The target is a flavoprotein from Actinomycetes, or possibly one domain of it. Its site is a surface of helices and neighbouring loops, offering small hydrophobic side chains, a few polar ones and exposed backbone.

Target sequence: MPVLYLIACGAPPAAELLSHPEAVPGLQADGWTVCVLCSPNGERFLDTAAVSIATGYPVRVEQRLPGEPDVLPSPDAILVAPATFNTLNKWALGISDTLVLGILNENLGAGLPIAATIWAKDELQKHPAFDAHAQLLFESGVRFIQPDEDVQQFPWRQLRLAMAELLPG

The starting design is a helical minibinder of 84 residues: SEEEFLERLKFIIENILKYLDRNGSLNESIKKALESRLEKASEHFEDYKELIEELKEFIKDESGDYETRRKKLIDILEILEEAQ

All structures and outcomes here are computed, so they describe the predicted quality of an interface and have not been tested by experiment.

At the start, the binder's first helix lies along target residues Asp47 to Pro58. Binder Arg8 hydrogen-bonds to the backbone of target Gly56, binder Phe11 covers the loop around it, and binder Tyr19 hydrogen-bonds to target Asp47. The second helix sets Ile30 against target Ala50 and Ile53, while its Ala33 and Arg37 add hydrogen bonds. Each step edits the parent, meaning the best binder so far, and edited residues always belong to the binder.

Step 1, Ala33→Ser + Arg37→Lys, is predicted to bind worse. Both new residues hydrogen-bond to the backbone of target Ala54, but the bonds from binder Ala33 to target Gln28 and from binder Arg37 to the backbone of target Thr55 disappear. Trading separate anchors for a shared one may be the cost, despite new packing of binder Leu34 on target Ile53. The parent stays.

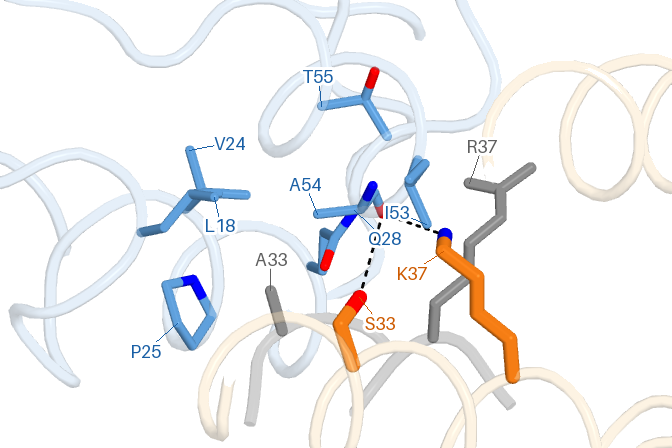
Arg37→Lys + Ala33→Ser near target Gln28, Ala54 and Thr55, with old side chains in gray, new ones in orange and target residues in blue. Only one of the repeated predictions is pictured each time, with dashes for its possible hydrogen bonds; the discussion ignores those that don't recur across predictions.

Step 2 makes Arg8→Phe + Arg37→Ser, and predicted binding is greatly reduced. The variant has no reliable placement, so only the old contacts offer clues. The arginines bond to the backbone of target Gly56 and Thr55. A phenylalanine side chain cannot donate such a bond, and serine may be too short to reach. Both edits are dropped.

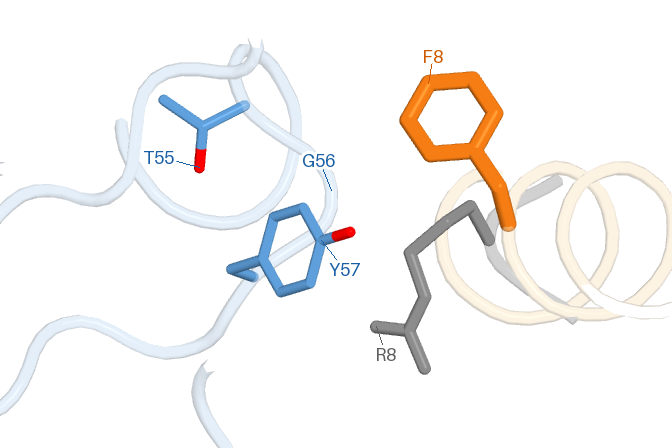
Arg8→Phe laid onto the parent's pose, beside target Thr55, Gly56 and Tyr57.

With Asn15→Ser + Ile30→Lys + Lys32→Asp, step 3 is predicted to bind much worse and is discarded. No dependable complex emerges. In the parent, Asn15 and Ile30 both rest on target Ile53, while Lys32 only grazes target Pro25. Placing a charge at binder position 30, against hydrophobic target Ala50 and Ile53, is a plausible cause, though it is not tested alone.

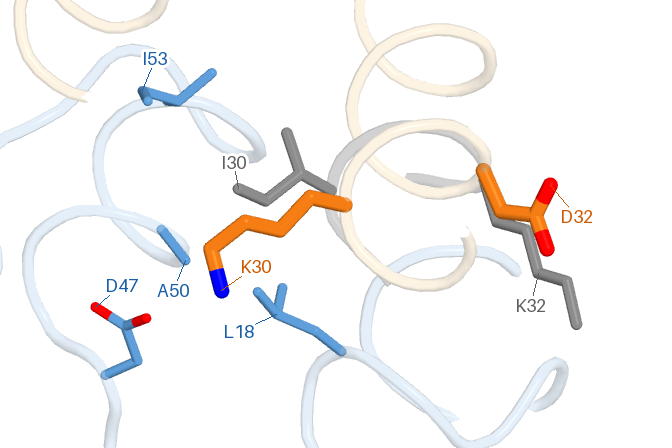
Ile30→Lys + Lys32→Asp overlaid on the parent's pose, with target Leu18, Ala50 and Ile53.

Step 4 introduces Ile30→Met + Ser36→Val + Phe45→Tyr, and predicted binding is improved. Methionine keeps the contacts with target Ala50 and Ile53. Valine settles against target Pro25, Gln28 and Ala29, which serine scarcely reached, and binder loop position 45 makes no lasting contact in either form. Binder Arg37 also gains packing on target Gln28, while binder Ala33 loses it on target Ala54. The added nonpolar surface of valine may explain the gain, but the edits come together, and all three pass into the new parent.

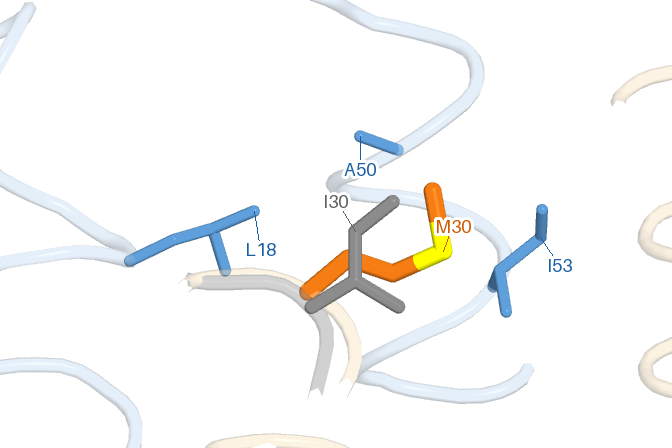
Ile30→Met beside target Leu18, Ala50 and Ile53.

In step 5, Phe11→Asn + Ile12→Leu + Leu34→Phe sharply reduces predicted binding, and the binder's position becomes uncertain. The parent's Phe11 spans target Ser52, Gly56, Tyr57 and Pro58, a surface that a small polar asparagine is unlikely to cover. Changing binder Ile12, which meets target Gly56, or enlarging the marginal Leu34 could also contribute. The parent is retained.

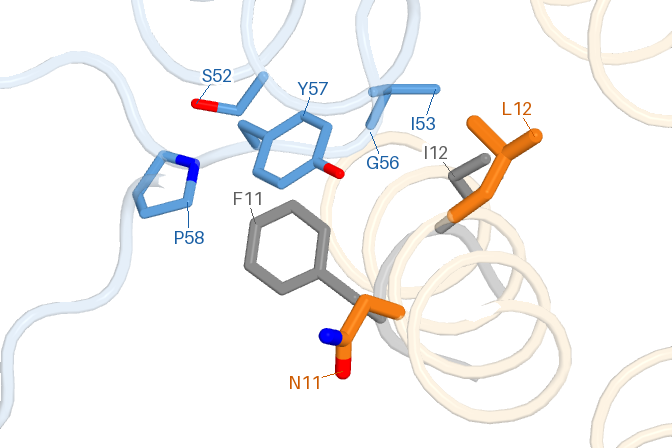
Phe11→Asn + Ile12→Leu laid onto the parent's pose, near target Ser52, Gly56, Tyr57 and Pro58.

Step 6, Asn23→His + Ser29→Thr + Lys40→Val, is predicted to bind worse. Histidine, like the asparagine before it, has no steady partner, and threonine keeps serine's contacts with target Leu18 and Ser19. Valine retains target Ala29 and adds target Met1. These contacts do not explain the decline, and the edits are set aside.

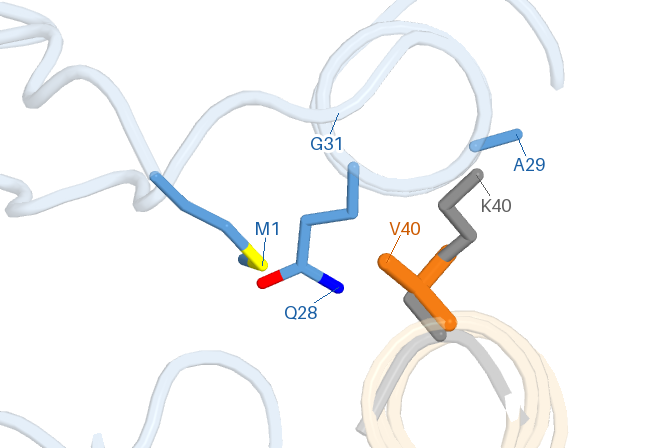
Lys40→Val with target Met1, Gln28, Ala29 and Gly31.

Step 7 tries Phe11→Tyr + Ile16→Tyr + Asn27→Phe, and predicted binding falls steeply. The binder adopts a different pose. Its residue 11 leaves the loop around target Gly56 to hydrogen-bond with target Asn107 and lean on target Ala110, while its residue 16 leaves target Ile53. The added aromatic bulk may not fit the original arrangement. Nothing is carried forward.

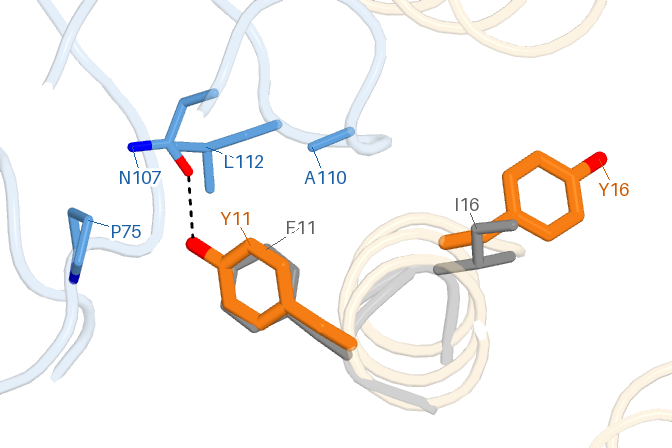
Phe11→Tyr + Ile16→Tyr with the parent laid onto the new pose, near target Pro75, Asn107, Ala110 and Leu112.

For step 8, Val36→Met + Lys40→His, predicted binding is reduced. Methionine still meets target Pro25 and Ala29 but loses target Gln28, and histidine exchanges target Ala29 for target Met1 and Gly31. Together they may loosen the fit against this target helix, and the parent stands.

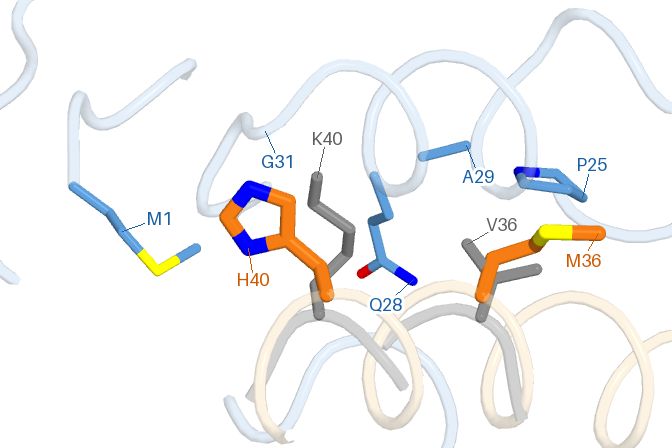
Lys40→His + Val36→Met among target Met1, Pro25, Gln28, Ala29 and Gly31.

Step 9 combines Met30→Arg + Leu34→Val + Lys40→Gln and is predicted to bind far worse. It yields no trustworthy pose and is dropped. As in step 3, a positive charge replaces the hydrophobic residue facing target Ala50 and Ile53. The repetition suggests that this patch tolerates charge poorly, probably because burying a charge strips away its water, although both variants carry other edits.

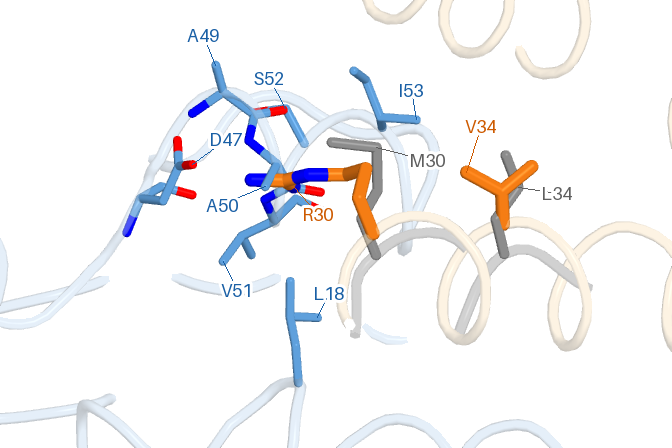
Met30→Arg + Leu34→Val superimposed on the parent's pose, by target Leu18, Asp47, Ala50 and Ile53.

Step 10, Glu2→Asp + Ile16→Met, is predicted to bind better. Binder position 2 has no stable target contact before or after, and methionine lies on target Ile53 just as isoleucine did. An unbranched, flexible side chain might fit that surface more comfortably, but the contacts show no clear cause. Both edits join the parent.

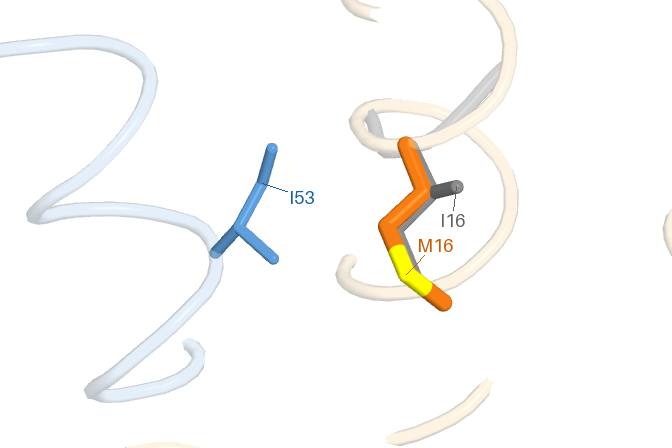
Ile16→Met next to target Ile53.

In step 11, Met30→Phe + Leu34→Phe + Arg37→Gln leaves predicted binding greatly reduced. Binder Phe30 adds target Ala54 to its contacts, while binder Phe34 remains marginal. Glutamine bonds to the backbone of target Ala54 instead of Thr55 and gives up arginine's packing. On the binder's first helix, Arg8 trades its bond to target Gly56 for one to target Tyr57, and Tyr19 loses target Asp47 and Ala49. The larger rings may alter how both helices sit. The parent is unchanged.

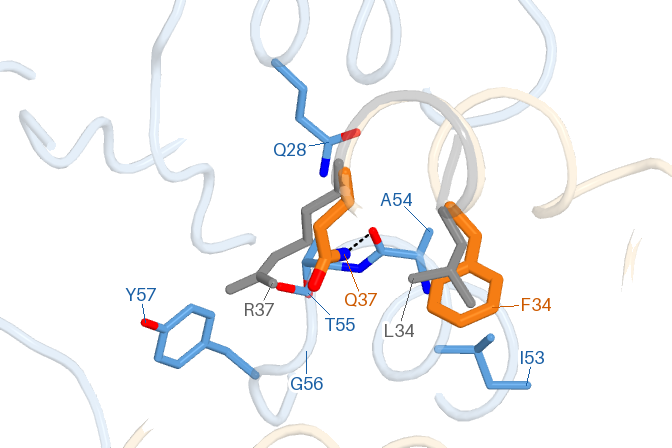
Arg37→Gln + Leu34→Phe facing target Gln28, Ile53, Ala54 and Thr55.

Step 12 applies Ile12→Gln + Ala33→Leu + Val36→Ala, giving much worse predicted binding and no settled pose. Binder Ala33 sits close enough for its backbone to bond to target Gln28, so leucine may lack room. The other edits put a polar group by target Gly56 and shrink the side chain on target Gln28 and Ala29. Any of these could matter, and none is kept.

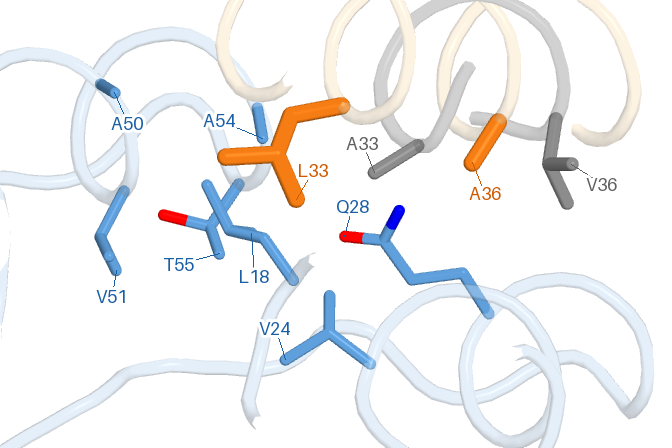
Ala33→Leu + Val36→Ala laid onto the parent's pose, with target Val24, Gln28, Ala54 and Thr55.

Step 13, Ala41→Asn + His44→Tyr, is predicted to bind much worse and is rejected. The variant cannot be placed with confidence, even though the parent's Ala41 has no steady target contact and its His44 only brushes target Met1. The interface offers no explanation. Asparagine favors helices less than alanine does, so an effect on the binder's own fold is possible.

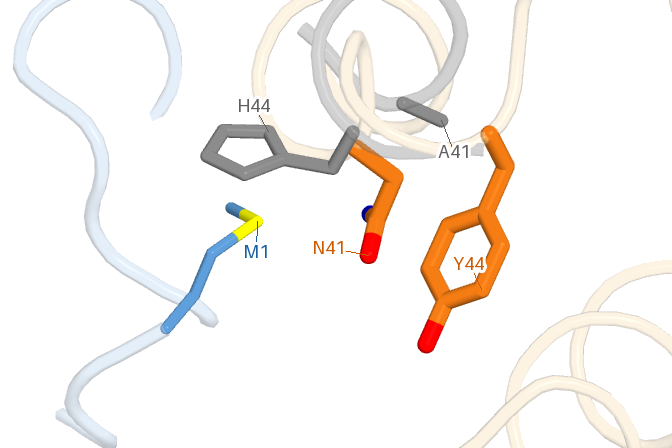
His44→Tyr + Ala41→Asn overlaid on the parent's pose, near target Met1.

With Arg8→Val + Phe11→Leu + Ala33→Arg in step 14, predicted binding drops heavily, and the pose is unresolved. Valine cannot supply the side-chain bond to target Gly56, leucine offers the target loop less surface than a ring, and arginine is bulky for the close approach to target Gln28. These possible costs cannot be separated, and the parent remains.

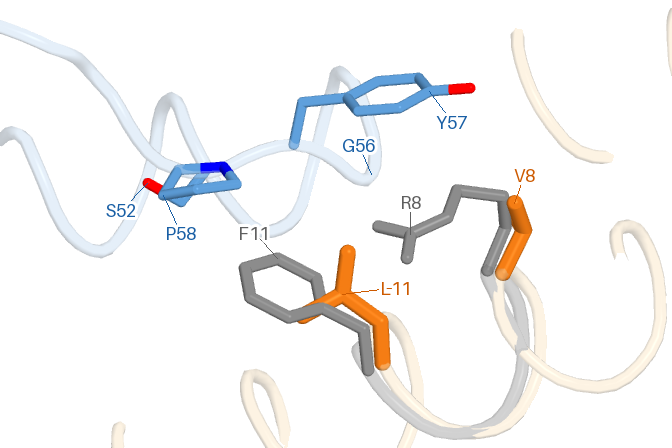
Phe11→Leu + Arg8→Val placed on the parent's pose, beside target Ser52, Gly56, Tyr57 and Pro58.

Step 15 makes Arg8→Lys + Phe11→Tyr + Lys40→Met and is predicted to bind worse. Much is preserved: lysine bonds to the backbone of target Gly56, methionine stays on target Ala29, and tyrosine covers target Gly56 to Pro58. The ring does lose target Ser52, which hints that even an added hydroxyl can disturb its seating. The edits are left behind.

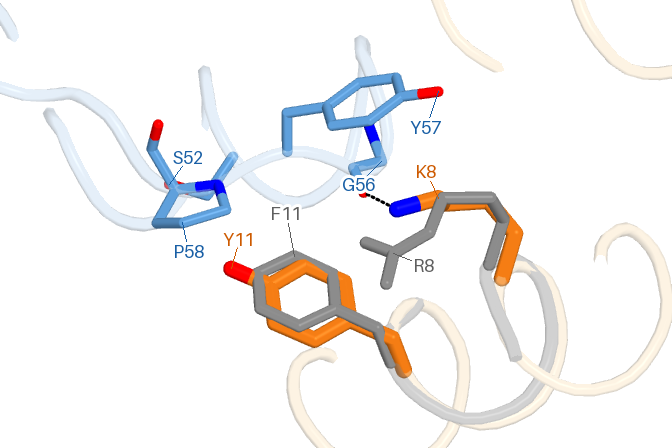
Phe11→Tyr + Arg8→Lys with target Ser52, Gly56, Tyr57 and Pro58.

In step 16, Phe11→Met + Ile12→Val + Lys40→Leu, predicted binding is strongly reduced. Packing fades to glancing contact at every edited position: methionine at target Gly56 and Pro58, valine at target Ile53 and Gly56, and leucine at target Gln28 and Ala29. Hydrophobic character seems insufficient without a matching shape. The parent holds.

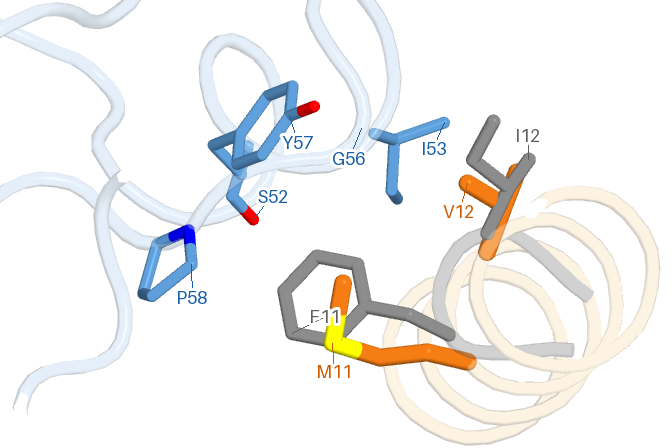
Phe11→Met + Ile12→Val near target Ile53, Gly56, Tyr57 and Pro58.

Step 17, His44→Tyr + Ile59→Ala, is predicted to bind far worse and is not adopted. Neither new residue has a steady target contact, yet the pose shifts. Binder Asn15 loses target Ile53, and binder Tyr19 loses target Asp47 and Ala50. Trimming Ile59 in the binder's third helix may weaken the support behind the binding face, though the tyrosine, shared with step 13, is also a candidate.

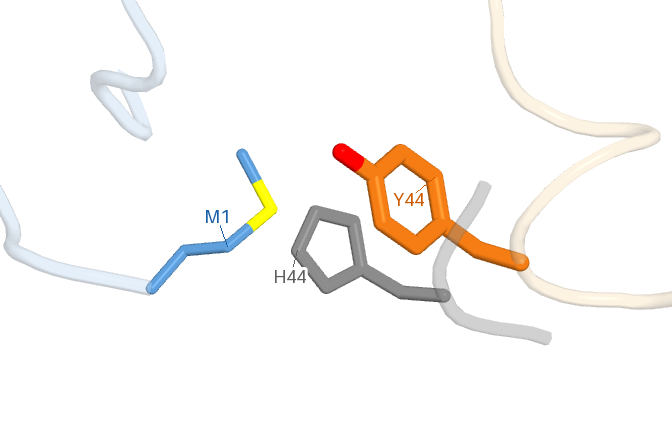
His44→Tyr shown with target Met1.

Step 18 brings Asn27→Pro + Arg37→Asn + His44→Tyr, and predicted binding is improved. In the binder's loop, proline rests on target Ala50, where asparagine only skimmed target Asp47. Binder Asn37 keeps the contact with target Gln28 and bonds to the backbones of both target Ala54 and Thr55, whereas lysine and glutamine there bonded only to the former. Binder Ala33 also gains target Pro25. A stiffer loop and the paired bonds may both help. Binder Tyr44 hardly reaches target Met1, and its presence here suggests that its companion edits contributed to the losses in steps 13 and 17. All three edits are kept.

This variant is the best overall and is predicted to bind far better than the start, with a confidently modelled interface. It carries Glu2→Asp + Ile16→Met + Asn27→Pro + Ile30→Met + Ser36→Val + Arg37→Asn + His44→Tyr + Phe45→Tyr.

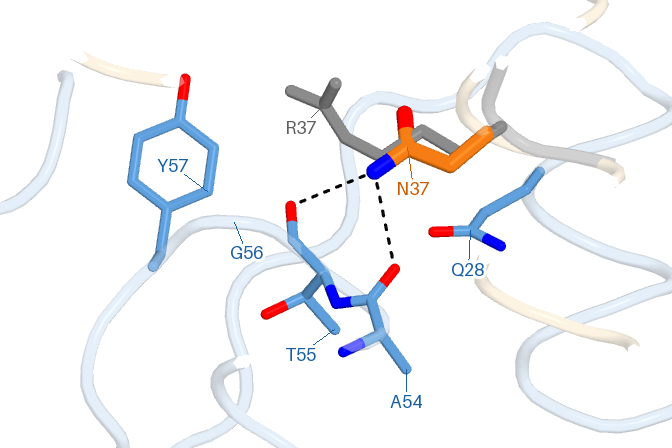
Arg37→Asn beside target Gln28, Ala54 and Thr55.

Final sequence: SDEEFLERLKFIIENMLKYLDRNGSLPESMKKALEVNLEKASEYYEDYKELIEELKEFIKDESGDYETRRKKLIDILEILEEAQ

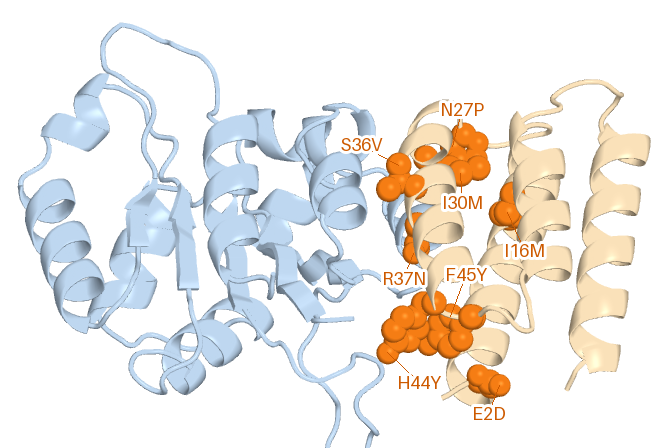
The whole final complex, with the target in pale blue, the binder in pale orange and side chains that differ from the start as orange spheres.

Against this target, the predictions favor a hydrophobic centre bordered by hydrogen bonds, although each preference is inferred from grouped edits. At the centre, binder Met16, Pro27 and Met30 cover the patch formed by target Ala50 and Ile53. On one side, binder Phe11 and Ile12 fit the loop around target Gly56. On the other, a small binder Ala33 and a compact Val36, followed by Lys40, lie along target Pro25, Gln28 and Ala29. The favored polar anchors are binder Arg8 to the backbone of target Gly56, binder Tyr19 to target Asp47, and a donor at binder position 37 that reaches the backbone of target Thr55, as asparagine does while also engaging target Ala54.

The predictions disfavor variants with a charge at binder position 30, bulk at 33, a replacement for Phe11, or a side chain at 8 that cannot hydrogen-bond. They also argue for care with binder Ala41 and Ile59, which make no steady target contact but may hold the binding helices in place.